# Fitting a nanobody to the helices and strand edge of VapC45

The site on VapC45, a putative ribonuclease from Mycobacterium tuberculosis, posed a mixed chemical problem. A binder had to cover a helical surface rich in alanine, accommodate the charged side chains around it, and meet the backbone hydrogen-bonding groups of a neighbouring strand. All structures and binding effects described here were computed, not measured.

Target sequence: MQPDRNLLADLDHIFVDRSLGAVQVPQLLRDAGFRLTTMREHYGETQAQSVSDHKWIAMTAECGWIGFHKDANIRRNAVERRTVLDTGARLFCVPRADILAEQVAARYIASLAAIARAARFPGPFIYTVHPSKIVRVL

Starting nanobody: EVQLVESGGGLVQPGGSLRLSCAASGRLSGITFMAWYRQAPGKGRELVAGIISGGNTNYADSVKGRFTISRDNAKNTLYLQMNSLRPEDTAVYYCAAYWDDDDNPNPDEFPIKIYWGQGTLVTVSS

The predicted pose of the binder on its target:
Amino acid sequence: MQPDRNLLADLDHIFVDRSLGAVQVPQLLRDAGFRLTTMREHYGETQAQSVSDHKWIAMTAECGWIGFHKDANIRRNAVERRTVLDTGARLFCVPRADILAEQVAARYIASLAAIARAARFPGPFIYTVHPSKIVRVL
Amino acid sequence: EVQLVESGGGLVQPGGSLRLSCAASGRLSGITFMAWYRQAPGKGRELVAGIISGGNTNYADSVKGRFTISRDNAKNTLYLQMNSLRPEDTAVYYCAAYWDDDDNPNPDEFPIKIYWGQGTLVTVSS
Repeated sequence: MQPDRNLLADLDHIFVDRSLGAVQVPQLLRDAGFRLTTMREHYGETQAQSVSDHKWIAMTAECGWIGFHKDANIRRNAVERRTVLDTGARLFCVPRADILAEQVAARYIASLAAIARAARFPGPFIYTVHPSKIVRVL
Repeated sequence: EVQLVESGGGLVQPGGSLRLSCAASGRLSGITFMAWYRQAPGKGRELVAGIISGGNTNYADSVKGRFTISRDNAKNTLYLQMNSLRPEDTAVYYCAAYWDDDDNPNPDEFPIKIYWGQGTLVTVSS
């Protein structure tokens, strides 16, 4: 077998939006070796609930991070899509509301190679994360 | 072009142990993630444990502390050591290999090929 590639070492830092939950998805990803910061960790417990999409998306672009979030209506989320275009942010979206935390984490983990390849391109973009592919929607 | 063959399933009493093996062959250089999945009757396949290129491992919460994933790169074999088995661990266990073809970069879509073994049945029953 080929010696392992260390895809995690090459991947930019990840911001995890509150739409993925505060605890289980971030912990599963962190256990798998993803380098990440949550909404609560970055902005603090009190302010994490009121941070706008524009603010955190702009912050990820400014920091050179990529963003993980969940949005079943990503194609029709005009405010977020405009913000991504304006800021150059790079987002990876699970496009489902009815998915369990372990299934969300598993999708991101299984998509690591695809996410790492996409993240080499400059923003702006949004990719949706599916069980066996990622698809650009912006 | 990746073949996976599982072995090691069987019938075991609660509290017992089993070790599953998955022998991999073919074009292995593209593998980025290997995992054990399981499927209980009437349920979907769920991730049990995985190992990412670079050696990082991950586990479903239901198996943490009881199951250990590992691999032997010289033998191209993935293992799942299952301890403290419970009736709810009863399932067909599948080996999966996620393969990334770096030769076809389409920025609109990045597919990941998934190769599956045939599965091995684990039954945990008194």

Numbering runs sequentially along each chain and follows no antibody scheme. Each mutant was built on, and compared with, the working design, meaning the best one up to that point.

## G54Q+Y59I

G54Q+Y59I was, by prediction, a far worse binder. Gly54 in CDR2 had made a main-chain hydrogen bond with target Arg5. Glutamine bonded to that backbone and to target Asn6, but binder Ile52 lost its packing against target Ile109 and Leu112, perhaps a poor exchange. Binder position 59 only grazed target Leu28 before and after, and the effects of the two mutations could not be separated.

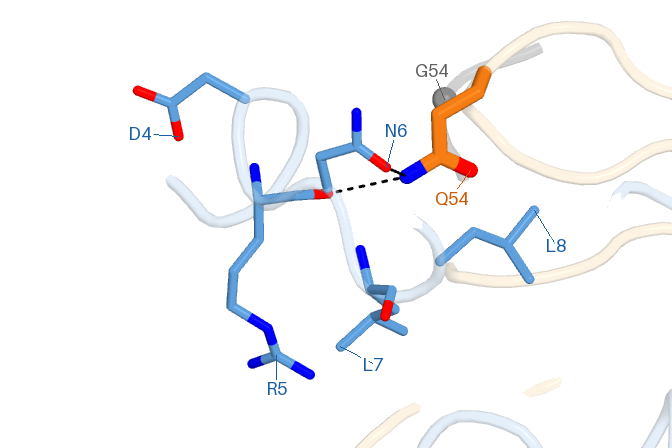
G54Q beside target Arg5 and Asn6, with the old side chain in gray, the new one in orange and target residues in blue. Dashes in these pictures mark polar contacts in a single prediction; only those that persist from model to model count as bonds in the text.

## F110I

Swapped into the working design, F110I sharply impaired predicted binding. Phe110 in CDR3 had lain against target Ala114, Arg117, Ala118, Phe121, Tyr127 and Ile134. Isoleucine kept all but Phe121, yet the nanobody docked differently, suggesting that the ring helped seat this version of the loop.

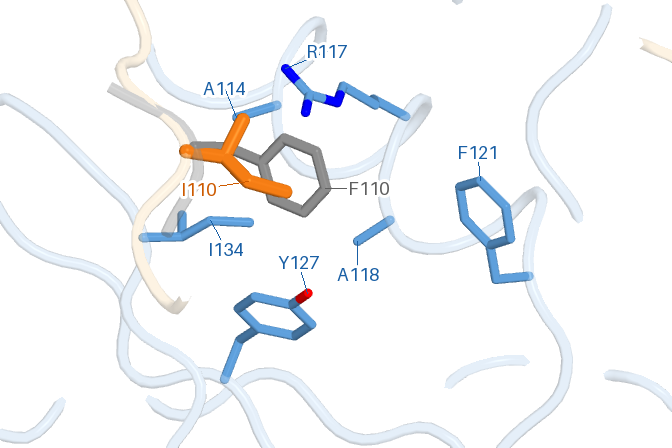
F110I among target Ala114, Ala118, Phe121 and Tyr127.

## I112S

According to the structural model, I112S greatly decreased binding. Ile112 in CDR3 had touched target Ser111 and Ala114 and paired its backbone with target Ser132. The serine mutant could not be placed reliably, possibly because a small polar side chain covered too little of this surface.

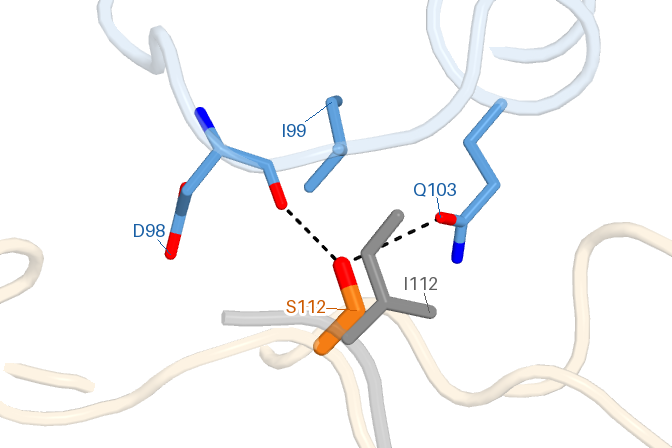
I112S near target Asp98, Ile99 and Gln103, with the previous binder overlaid on the new pose.

## F110V

F110V was a large loss for computed binding. Valine offers much less surface than the phenylalanine that had reached from target Ala114 to Tyr127. That may have been the cause, but the model gave no dependable arrangement in which to check.

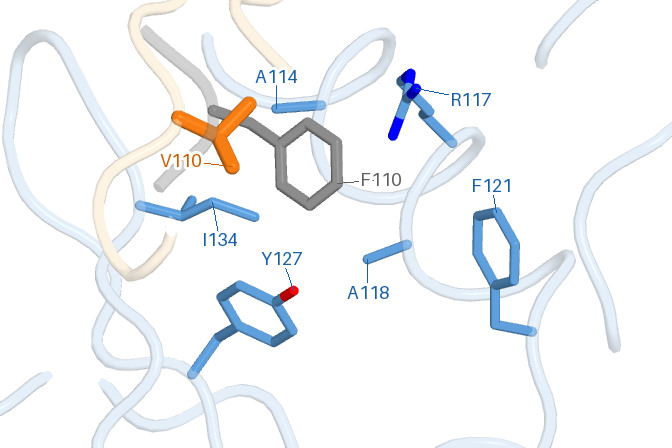
F110V with target Ala114, Phe121, Tyr127 and Ile134.

## S53E

For the S53E mutant, predicted affinity declined steeply. Ser53 in CDR2 had only brushed the target's N-terminal segment, whereas glutamate hydrogen-bonded to its backbone from Arg5 to Leu7. Binder Ile52 again left target Ile109 and Leu112, so the polar contacts may have come at the expense of more useful hydrophobic ones.

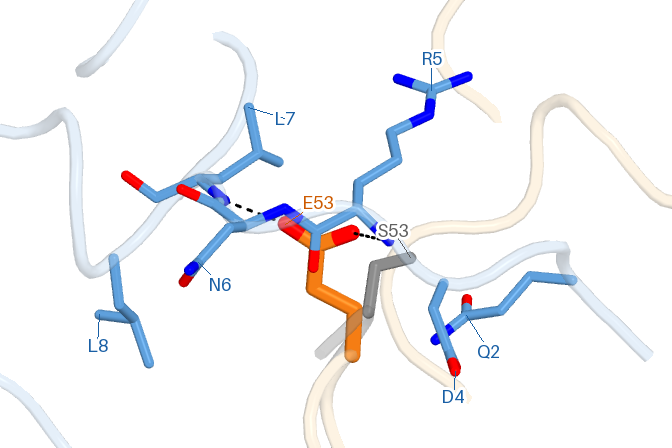
S53E alongside target Arg5, Asn6 and Leu7.

## I112L

I112L gave a better predicted binder and became the working design. Leucine preserved the backbone bond to target Ser132 and the contact with Ser111, although it no longer met Ala114. Its different branching may have fitted more comfortably, but the contacts did not explain the gain.

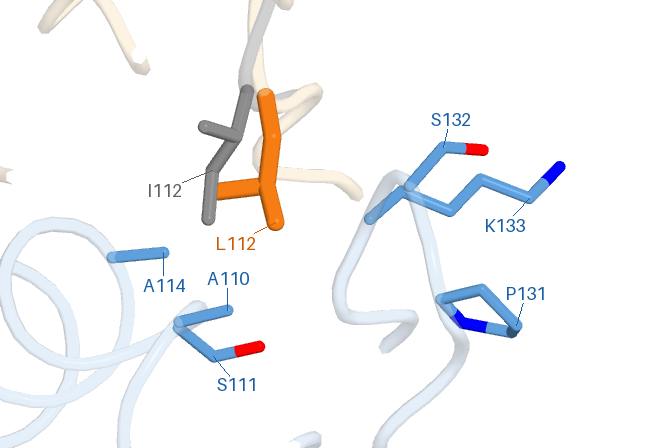
I112L next to target Ser111, Ala114 and Ser132.

## T32M+D101E

Introduced together, T32M+D101E severely weakened modelled binding. Thr32 in CDR1 had rested on target Leu7 and Ala113, and the backbone of Asp101 in CDR3 had bonded to target Arg117. Both replacements were longer, but with the docking uncertain, neither could be singled out.

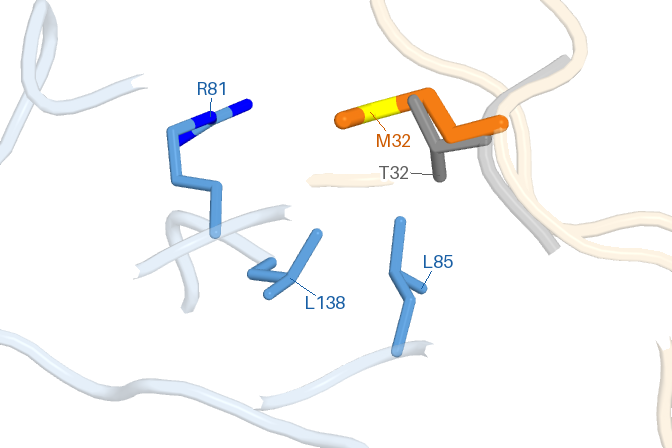
T32M near target Arg81, Leu85 and Leu138, with the previous binder overlaid on the new pose.

## F110I in the Leu112 background

In the model, F110I greatly decreased binding in this background. Isoleucine retained the backbone bond to target Ile134 but lost the ring's contact with Tyr127. Farther away, CDR2 contacts shifted and binder Lys64 lost its salt bridge to target Asp31, suggesting a disturbance across the interface.

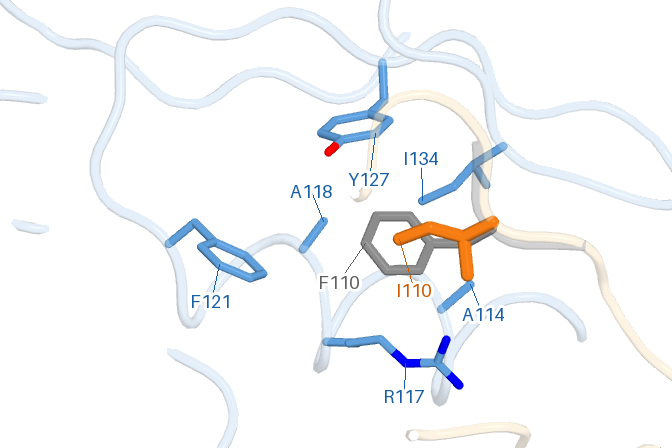
F110I facing target Arg117, Tyr127 and Ile134.

## F33E+P107I

F33E+P107I was a heavy loss for predicted binding, and no trustworthy complex emerged. Phe33 in CDR1 had covered target Ile109 and Ala110, while the backbone of Pro107 in CDR3 had bonded to target Tyr127. A carboxylate on a nonpolar patch could have been costly, as could removing proline's restraint on the loop.

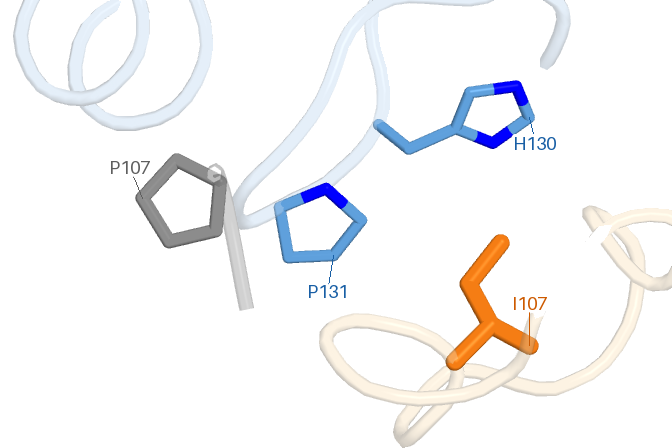
P107I near target His130 and Pro131, with the previous binder overlaid on the new pose.

## I52V+L112W

For I52V+L112W, computed affinity fell sharply. Valine shortened a side chain that had reached target Leu8, Ile109 and Leu112, while tryptophan added bulk where the binder met target Ser111 and Ser132. Either could have spoiled the fit, and the new placement was too uncertain to interpret.

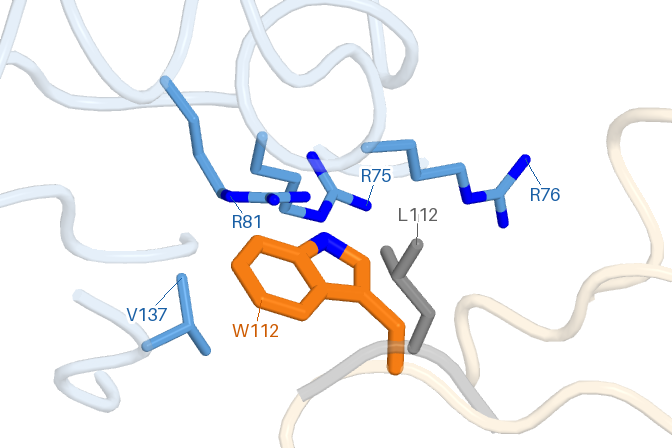
L112W near target Arg75, Arg76 and Arg81, with the previous binder overlaid on the new pose.

## G54F

G54F came out as a worse predicted binder. In this working design Gly54 had no consistent target partner, and phenylalanine added packing against target Asp4, Arg5 and Asn6. However, binder Ile52, Asn56 and Asn58 lost target Ile109, Leu8 and Ala32, respectively, as though the ring had nudged CDR2 off the helices.

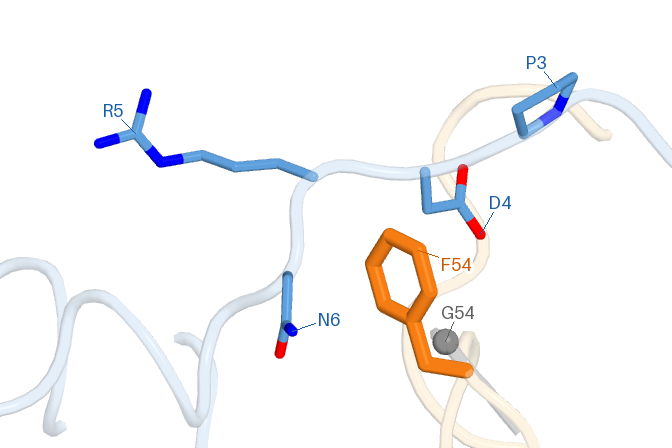
G54F against target Asp4, Arg5 and Asn6.

## D100L+D102P

Placed in the working design, D100L+D102P boosted predicted binding, and the pair was carried forward. These CDR3 aspartates had formed salt bridges with target Arg117. Leu100 instead lay across target Ala113, Ala114 and Arg117, while Pro102 scarcely reached the arginine. Exposed salt bridges often contribute little, so nonpolar coverage may have been worth more. Proline may also have stiffened the loop, and neither mutation was tested alone.

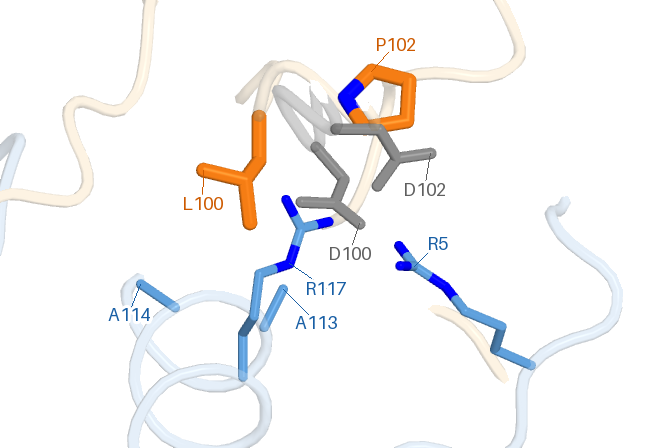
D100L+D102P around target Ala113, Ala114 and Arg117.

## F110I in the Leu100, Pro102 and Leu112 background

According to the model, F110I increased binding here, and it was kept. Isoleucine again gave up target Tyr127, but now the backbone of binder Asn104 bonded to target Arg117, and binder Glu109 and Leu47 gained packing with target Lys133 and Ala106, respectively. Only D100L+D102P distinguished this background from that of the previous attempt, so the altered loop probably accommodated the smaller residue better.

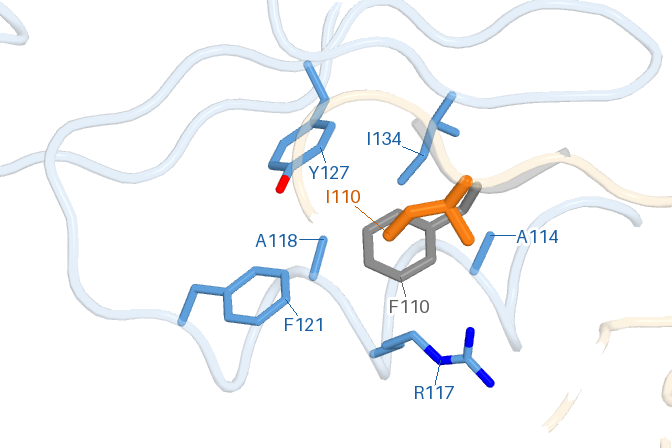
F110I amid target Ala114, Arg117, Ala118 and Ile134.

## N56V

N56V was a loss for predicted binding. Valine in CDR2 kept the asparagine's contact with target Leu8 and added Ala32. Elsewhere, hydrogen bonds from binder Asp61 to target Gln24 and from binder Asn104 to target Arg117 disappeared, and binder Glu46 approached the similarly charged target Glu102. Those shifts may have outweighed the added packing.

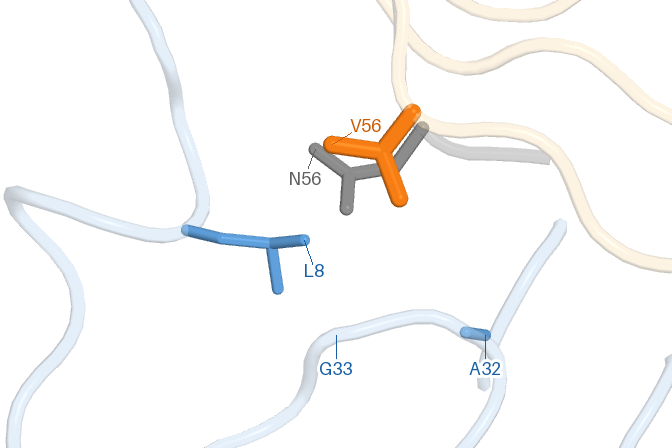
N56V beside target Leu8, Ala32 and Gly33.

## I112L+D100L+D102P+F110I and what the target wants

The best design overall carried these four CDR3 mutations and was predicted to bind far better than the start, with a confidently modelled interface.

Final sequence: EVQLVESGGGLVQPGGSLRLSCAASGRLSGITFMAWYRQAPGKGRELVAGIISGGNTNYADSVKGRFTISRDNAKNTLYLQMNSLRPEDTAVYYCAAYWLDPDNPNPDEIPLKIYWGQGTLVTVSS

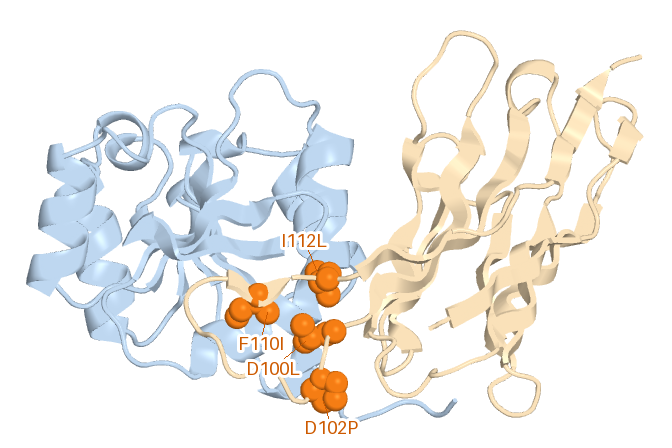
The final complex, with the target in pale blue, the binder in pale orange and the side chains from D100L, D102P, F110I and I112L as orange spheres.

The predictions favored a CDR3 whose backbone at positions 108, 110 and 112 paired with target Arg136, Ile134 and Ser132, and whose nonpolar side chains covered the adjacent helix. That meant leucine at 112 and leucine at 100 together with proline at 102. Position 110 needed a substantial hydrophobic residue, with isoleucine surpassing phenylalanine only once that pair was present. Binder Phe33 and Ile52 supplied further nonpolar packing around target Ile109, while binder Lys64 and Glu109 formed salt bridges with target Asp31 and Lys133.

The predictions argued against serine at binder position 112, valine at 56 and, in the starting loop, valine at 110. They also favored keeping Ser53 and Gly54 small, since larger residues there gained contacts with the target's N-terminal segment while Ile52 lost packing on the helix.